Substitutions in a nanobody against a Bradyrhizobium response regulator

The target is a response regulator from Bradyrhizobium.

Target sequence: MSGAVRVLVVEDEALICTSIEDAVVKSGFEACSVDSGEAALSTFLDGREGCRALLTEVNLGDGISGWGLARQIREITPNFPVVYMTSASAPD

Starting nanobody, numbered sequentially along the chain: QVQLVESGGALVQPGGSLRLSCAASGFTFESAAVRWYRQAPGKEREWVAGMIISISLTSYEDSVKGRFTISRDDARNTVYLQMNSLKPEDTAVYYCNVLRGEEYWGQGTQVTVSS

Backbone model:
Amino acid sequence: MSGAVRVLVVEDEALICTSIEDAVVKSGFEACSVDSGEAALSTFLDGREGCRALLTEVNLGDGISGWGLARQIREITPNFPVVYMTSASAPD
Amino acid sequence: QVQLVESGGALVQPGGSLRLSCAASGFTFESAAVRWYRQAPGKEREWVAGMIISISLTSYEDSVKGRFTISRDDARNTVYLQMNSLKPEDTAVYYCNVLRGEEYWGQGTQVTVSS
Repeated sequence: MSGAVRVLVVEDEALICTSIEDAVVKSGFEACSVDSGEAALSTFLDGREGCRALLTEVNLGDGISGWGLARQIREITPNFPVVYMTSASAPD
Repeated sequence: QVQLVESGGALVQPGGSLRLSCAASGFTFESAAVRWYRQAPGKEREWVAGMIISISLTSYEDSVKGRFTISRDDARNTVYLQMNSLKPEDTAVYYCNVLRGEEYWGQGTQVTVSS
């Protein structure tokens, strides 16, 4: 939908990522998804995507974590909206 | 006062090379994202390439990958766009864009690729 806020979604597991994308779209946003923190930084730089918010899994496997990613983006744009996710079940 | 000044635009033949410069005054690039955009006549401005200065991470639009390279010279407070293997479709005004809290634009420099 033209004009909707685009959210950068970062999740390293494909099935979970698809589920998150669906929820983002159903909430009235557009989703731009990647599977690593490094890819997210590249997408953040990409002016074609125009992402206005970050929705990131905390544990992204190898490379930078969701926290590290958010810190890098906020060093550049301190007020950039960030929401953290965890797909890991809490113990018990 | 923050200012960005692009330079290095010229007329070149297809296959030629140019290096564009974006010099900053009033701040340093340190934690910035620096981007290059271009606008051809009658078209919308489009993103070309970018760099996150603090970690030297670069990204390029597909049509320029392998031909364009961003670099920086901290001593001169300047970011460069090296453009190789230039094509007629690269003809445009090239703009430097800096994101550091707020977004800043330069005035642009004209690149023309024509035989």

All structures and binding outcomes here are computed predictions, not experimental measurements.

The first variant is I52L, in CDR2, where the nanobody's Ile52 rests against target Leu41, Leu45 and Ile76. Predicted affinity decreases, and the starting design remains the baseline. Leucine reaches the same residues, so the contacts do not explain the loss. Isoleucine branches closer to the backbone, a shape that may fit better here.

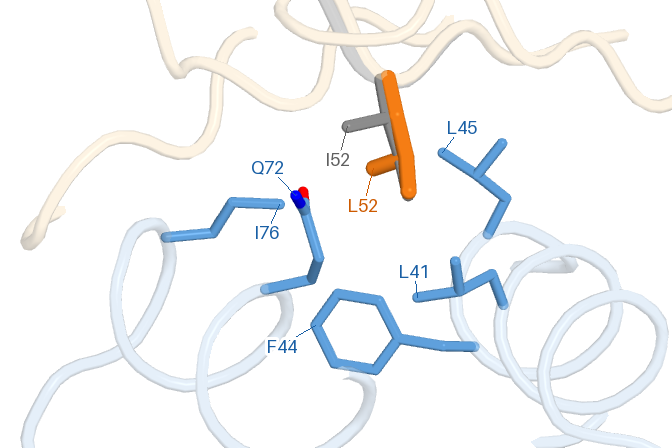
I52L beside target Leu41, Leu45 and Ile76, with the old side chain in gray, the new one in orange and target residues in blue. Each close-up shows one of several predicted models, with close polar atoms joined by dashes; the text goes by what most predictions agree on, which may be fewer bonds.

R35T shortens a CDR1 arginine that lies against target Leu45. The variant is a far poorer predicted binder and is dropped. It cannot be placed reliably on the target, so its contacts are unknown. Threonine may be too short to replace the nonpolar stretch that arginine offers to the leucine.

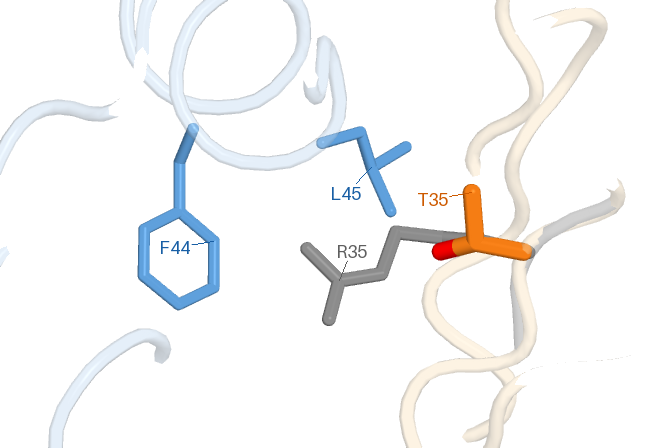
R35T laid onto the baseline's pose, near target Phe44 and Leu45.

M51W puts tryptophan in place of a CDR2 methionine that only grazes target Leu45. Predicted affinity decreases, so Met51 stays. Tryptophan makes no more contact than methionine did. Nanobody Arg35 gains hydrogen bonds to the backbone of target Phe44 and Leu45, but Ser54 loses its bond to target Gln72, and contacts with target Gly47 and Thr77 disappear. The bulky ring may shift its neighbors without adding useful surface.

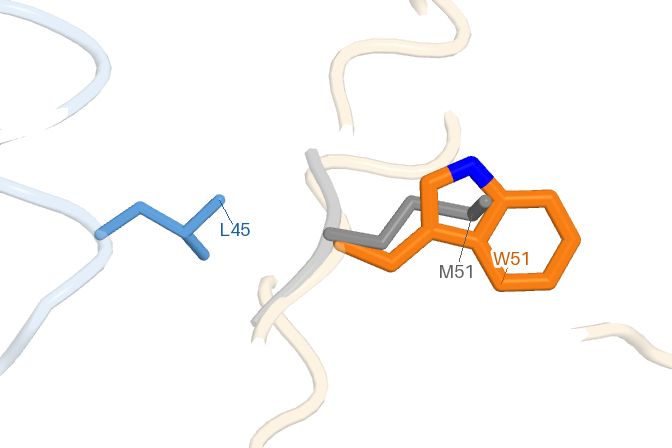
M51W with target Leu45.

L57W/S59L changes two CDR2 residues: Leu57, which touches target Leu41, and Ser59, which touches target Ser42 and Leu45. The pair makes a poorer predicted binder and is set aside. Trp57 spreads over all three target residues, while Leu59 meets only Ser42. Nanobody Ser54 gains a hydrogen bond to target Glu75, but framework Trp47 loses its bond to the Leu45 backbone, and contacts with target Gly47 and Thr77 go. Two enlarged neighbors may crowd each other, though neither can be blamed alone.

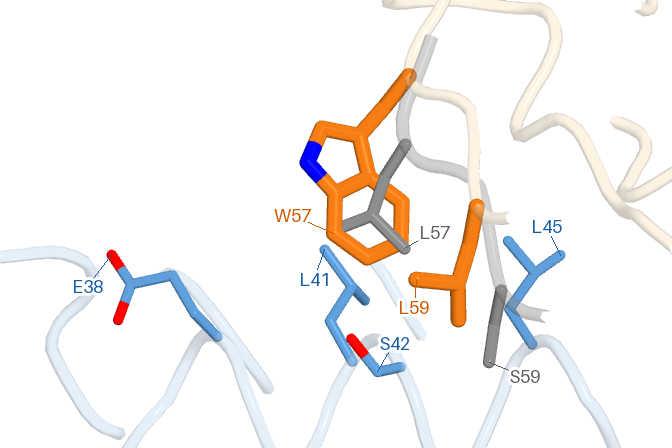
L57W/S59L with target Glu38, Leu41, Ser42 and Leu45.

L57F replaces only the leucine that touches target Leu41. Predicted affinity increases, and this variant becomes the baseline. Phe57 keeps that contact and extends to target Glu38 and Leu45, suggesting that a flat, nonpolar ring covers this helix face well. New hydrogen bonds join nanobody Arg35 to the target's Leu45 backbone, framework Tyr37 to its Asp46 backbone, and Ser59 to its Ser42. These gains apparently outweigh lost contacts with target Gly47 and Thr77.

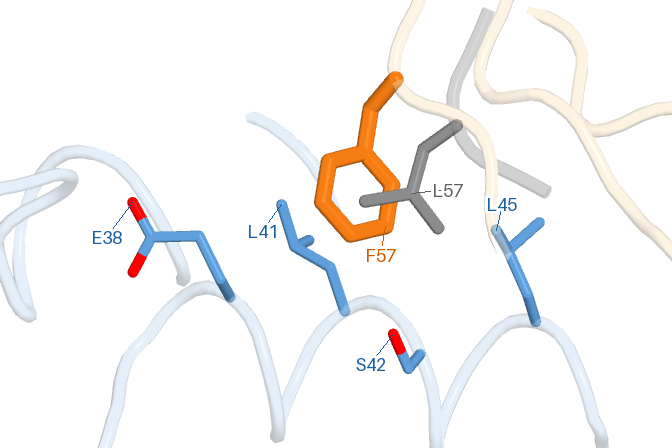
L57F with target Glu38, Leu41, Ser42 and Leu45.

A33I enlarges a CDR1 alanine that sits against target Ile76. Predicted affinity decreases sharply, and Ala33 is retained. No dependable bound arrangement emerges for this variant. One plausible reading is that the space beside Ile76 holds a methyl group but little more.

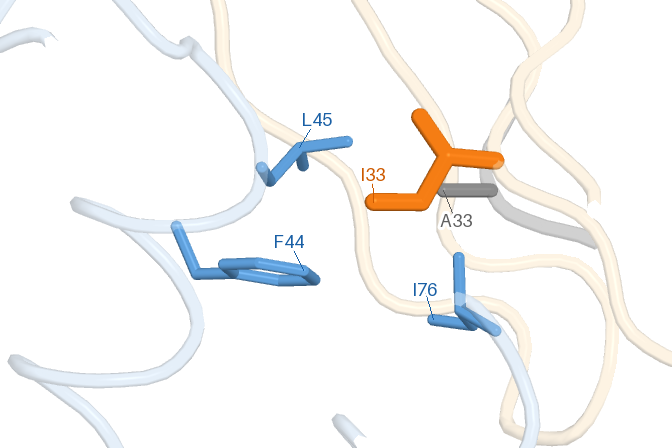
A33I near target Phe44, Leu45 and Ile76.

A33F/L99F places rings at nanobody Ala33, next to target Ile76, and at CDR3 Leu99, which in the baseline touches target Phe44 and Ile76. The result is a much poorer predicted binder, and neither substitution is kept. Phe33 reaches target Phe44, Leu45 and Ile76, but Phe99 holds only Ile76, and nanobody Ile52 loses its contact with that residue. The two effects cannot be separated, although crowding at position 33 would agree with A33I.

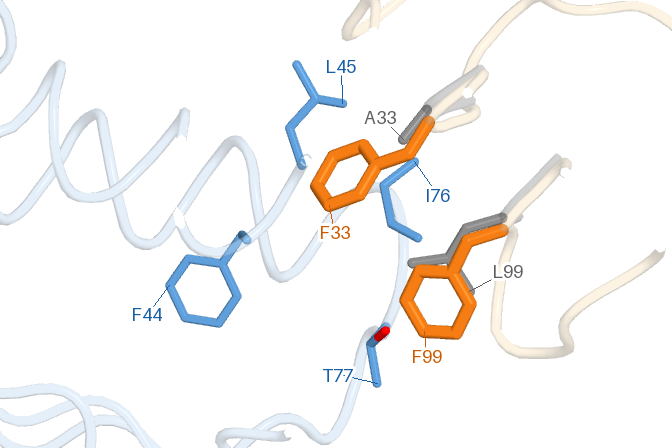
A33F/L99F with target Phe44, Leu45, Ile76 and Thr77.

A32L alters the adjacent CDR1 alanine, which just brushes target Ile76. Predicted affinity is essentially unchanged, and the baseline stands. Leu32 is equally peripheral, and nanobody Ala33 loses its contact with Ile76 at no evident cost. The extra bulk probably lies outside the interface.

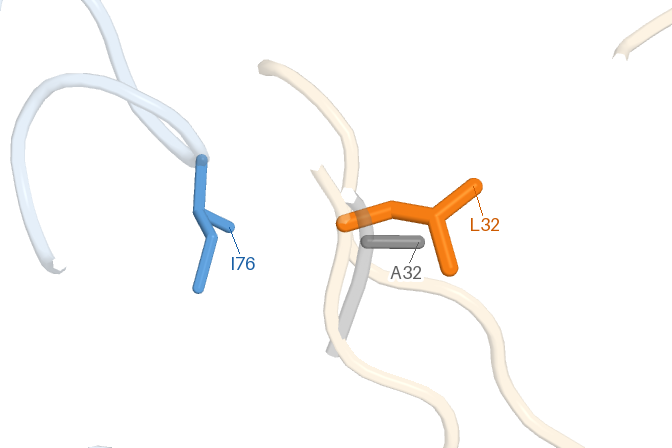
A32L near target Ile76.

F57R puts a charged, flexible side chain where the nanobody's ring covers target Glu38, Leu41 and Leu45. This is a poorer predicted binder, so Phe57 stays. Arg57 still touches Glu38 and Leu41, and it forms hydrogen bonds with the Glu38 backbone and target Ser42. However, both it and nanobody Arg35 lack packing against Leu45, and the bonds from nanobody Tyr37 and Ser59 are lost. New polar contacts seem an inadequate exchange for nonpolar cover of this patch.

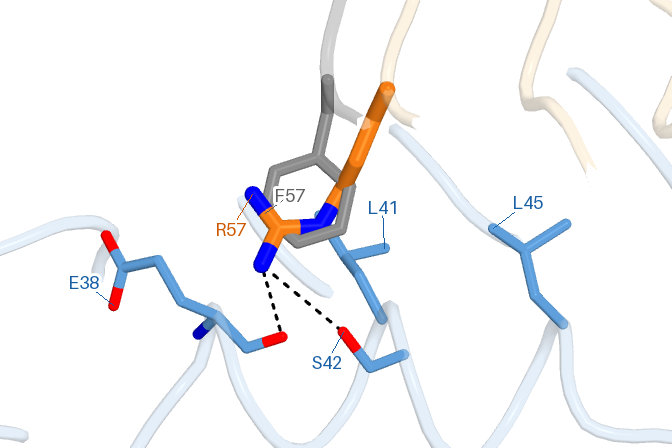
F57R with target Glu38, Leu41, Ser42 and Leu45.

I52V trims one carbon from the CDR2 isoleucine that meets target Leu41, Leu45 and Ile76. The variant is a better predicted binder, and I52V joins L57F in the baseline. Val52 keeps Leu45 and Ile76 but no longer reaches Leu41, so added contact is not the explanation. Taken with I52L, the result suggests that a compact side chain branched at its beta carbon fits most comfortably between the target helices.

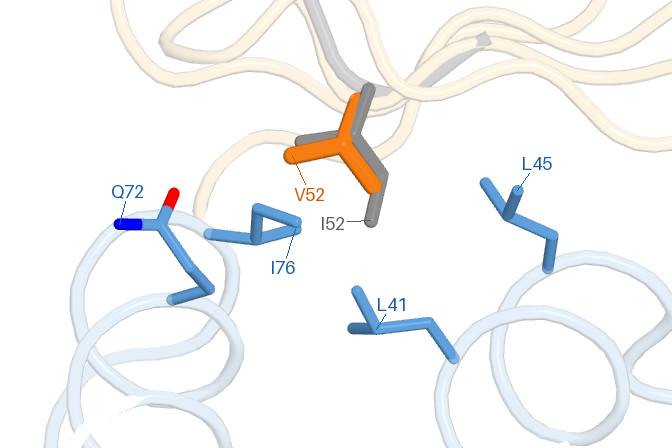
I52V with target Leu41, Leu45, Gln72 and Ile76.

S31G/I55T changes CDR1 Ser31, at the fringe of target Glu75 and Ile76, and CDR2 Ile55, which leans on target Gln72. Predicted affinity increases, and both substitutions are carried forward. Gly31 remains marginal, while Thr55 keeps the Gln72 contact and adds a hydrogen bond to it. Nanobody Ser54 gives up its own bond to Gln72, Val52 now touches that glutamine, and Phe57 reaches target Ile64. A hydroxyl plausibly suits the glutamine's amide better than a hydrocarbon does, but the glycine may also contribute.

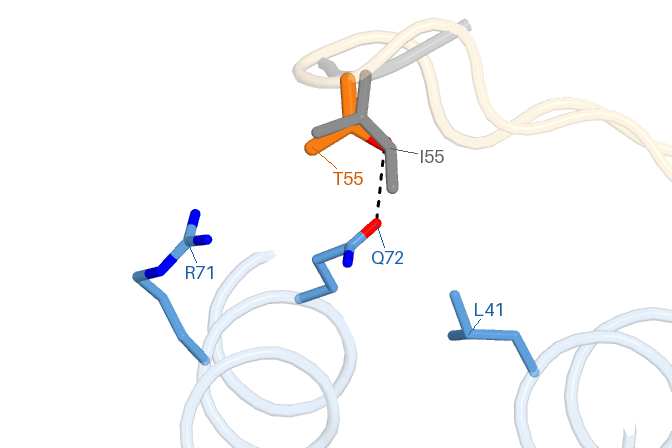
I55T with target Leu41, Arg71 and Gln72.

R100G removes a CDR3 side chain from a position that only skims target Ile76. Predicted affinity holds about level, and the baseline keeps Arg100. Glycine makes the same faint contact, which suggests that neither the arginine's charge nor its length matters much to the interface.

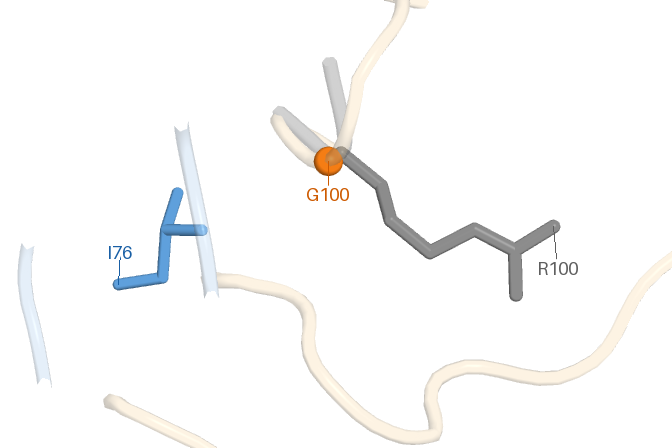
R100G near target Ile76.

V52A/G101A shrinks nanobody Val52, now against target Leu45, Gln72 and Ile76, and adds a methyl to CDR3 Gly101, whose backbone forms a hydrogen bond with the backbone of Ile76. Predicted affinity decreases, and the pair is discarded. Ala101 preserves the bond, whereas Ala52 scarcely reaches any of valine's partners. Lost packing at position 52 is the likelier cause, though this variant alone cannot establish it.

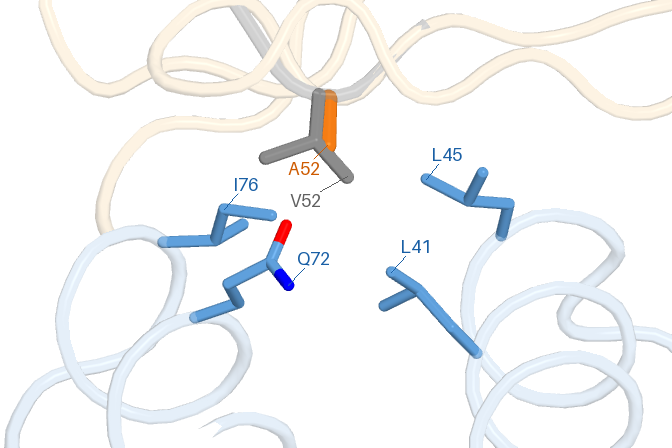
V52A with target Leu41, Leu45, Gln72 and Ile76.

G31Q/G50D gives side chains to two glycines with little target contact: Gly31 in CDR1, near target Glu75 and Ile76, and Gly50 in CDR2, near target Leu45. A large decrease in predicted affinity follows, and both glycines stay. Gln31 now meets Glu75 and Asp50 presses on Leu45. Nanobody Arg35 and Trp47 both lose their packing against that leucine, and Val52 loses target Gln72. A carboxylate against a nonpolar side chain is likely to be costly, although Gln31 cannot be excluded as a cause.

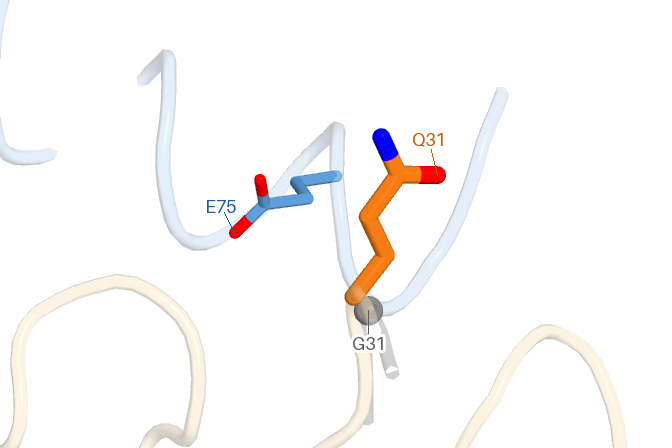
G31Q with target Glu75.

A32S adds a hydroxyl to the CDR1 alanine at the edge of target Ile76. The variant is a comparable predicted binder and is not adopted. Ser32 hardly engages Ile76 either. With leucine and serine both tolerated, this position appears to have little role in recognition.

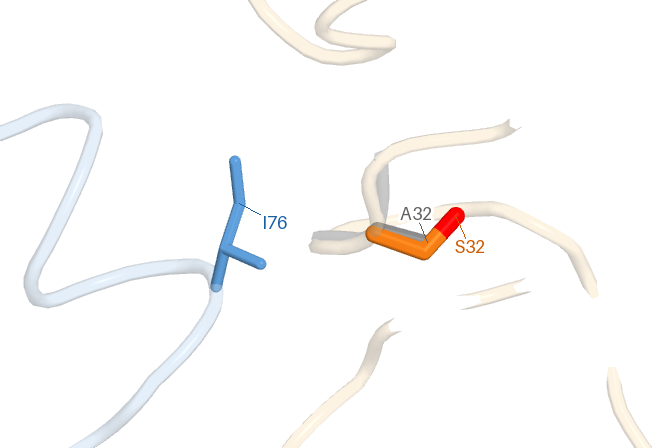
A32S near target Ile76.

S56G removes the side chain of a CDR2 serine that has no consistent contact with the target. There is no appreciable change in predicted affinity, so Ser56 remains. Glycine finds no partner either, and the loop seems to tolerate the added flexibility.

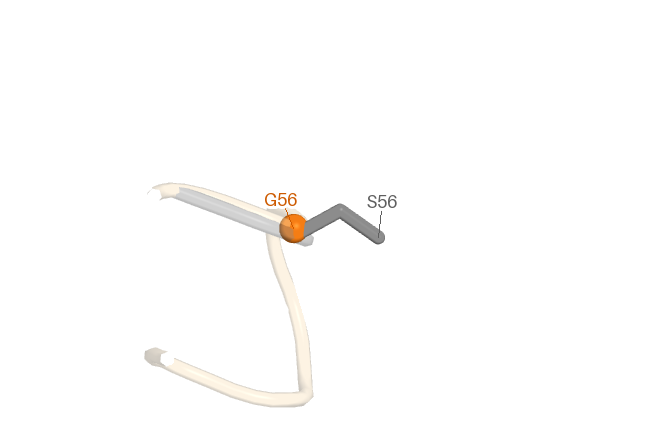
S56G, with no target residue close enough to be drawn.

G101A now comes alone, at the CDR3 residue bonded backbone to backbone with target Ile76. Predicted affinity stays about the same, and the baseline is unchanged. Ala101 retains the hydrogen bond, which needs no particular side chain. This strengthens the inference that V52A caused the loss in V52A/G101A.

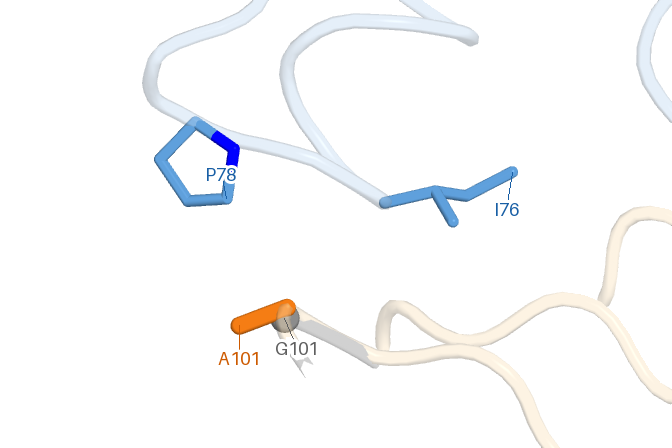
G101A with target Ile76 and Pro78.

F57S substitutes a small polar residue for the CDR2 ring that spans target Glu38, Leu41, Leu45 and Ile64. The variant is a poorer predicted binder and is rejected. Ser57 makes only glancing contact with target Leu41 and Gln72, and nanobody Val52 loses its hold on Leu45. As with F57R, the likely cost is reduced nonpolar cover of the target's leucines.

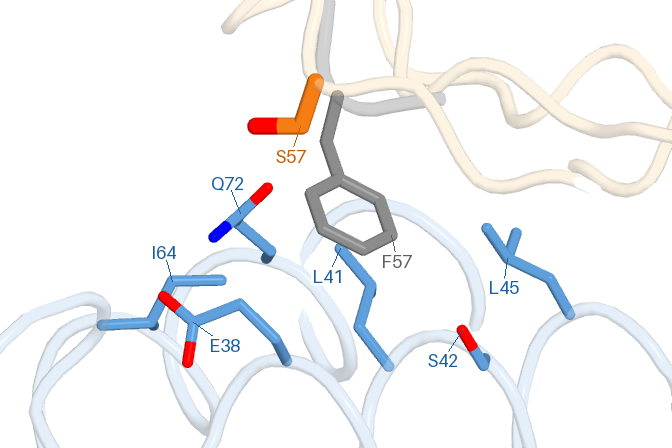
F57S with target Glu38, Leu41, Leu45, Ile64 and Gln72.

S59Y enlarges the CDR2 serine that touches target Ser42 and forms a hydrogen bond with it. Predicted affinity decreases, so Ser59 is kept. Tyrosine still contacts Ser42 but without the bond, and framework Tyr37 loses its bond to the backbone of target Asp46. The new hydroxyl probably sits too far out to serve the same role. A preference for a small residue here would also fit L57W/S59L.

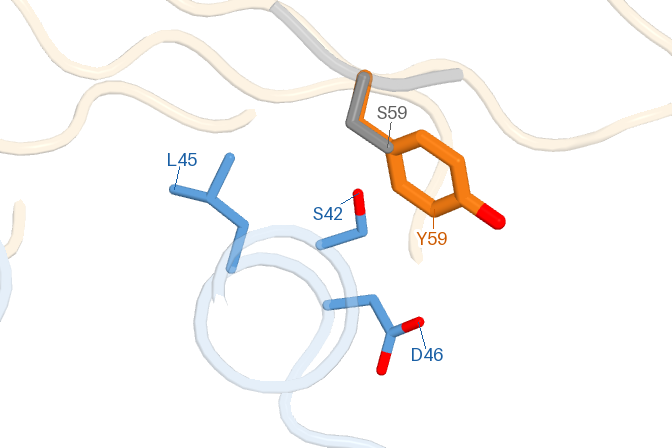
S59Y with target Ser42, Leu45 and Asp46.

The best design overall carries S31G/I52V/I55T/L57F. It is a far better predicted binder than the starting nanobody, and its interface is modelled with confidence.

Final sequence: QVQLVESGGALVQPGGSLRLSCAASGFTFEGAAVRWYRQAPGKEREWVAGMVISTSFTSYEDSVKGRFTISRDDARNTVYLQMNSLKPEDTAVYYCNVLRGEEYWGQGTQVTVSS

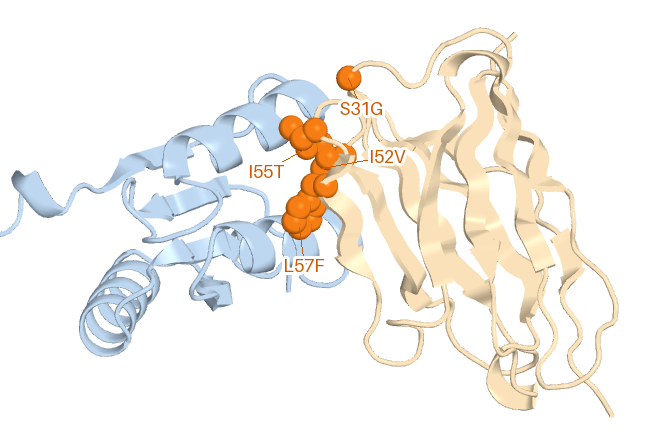
The final complex, with the target in pale blue, the nanobody in pale orange and side chains that differ from the start as orange spheres.

The predictions favor a binder that closely covers the target's nonpolar surface at Leu41, Phe44, Leu45 and Ile76. On the nanobody, that means phenylalanine at 57, a compact beta-branched valine at 52 and a small alanine at 33, with Leu99 against target Phe44 and Ile76. Position 35 favors the long arginine, which both lies against target Leu45 and bonds to its backbone.

Around this center, the favored design uses small hydroxyl side chains: Ser59 bonds to target Ser42, Ser54 to target Glu75, and Thr55, introduced together with Gly31, to target Gln72. Nanobody Tyr37 and the Gly101 backbone hold the target backbone at Asp46 and Ile76, while framework Trp47 covers target Leu45 and Asp46. Nanobody positions 32, 56, 100 and 101 tolerate the substitutions tried, without benefit.

The predictions disfavor added bulk at nanobody positions 33, 51 and 59, threonine at 35, leucine or probably alanine at 52, and polar or charged residues at 57. A charge at 50, against target Leu45, is also suspect, though it appears only in a paired substitution.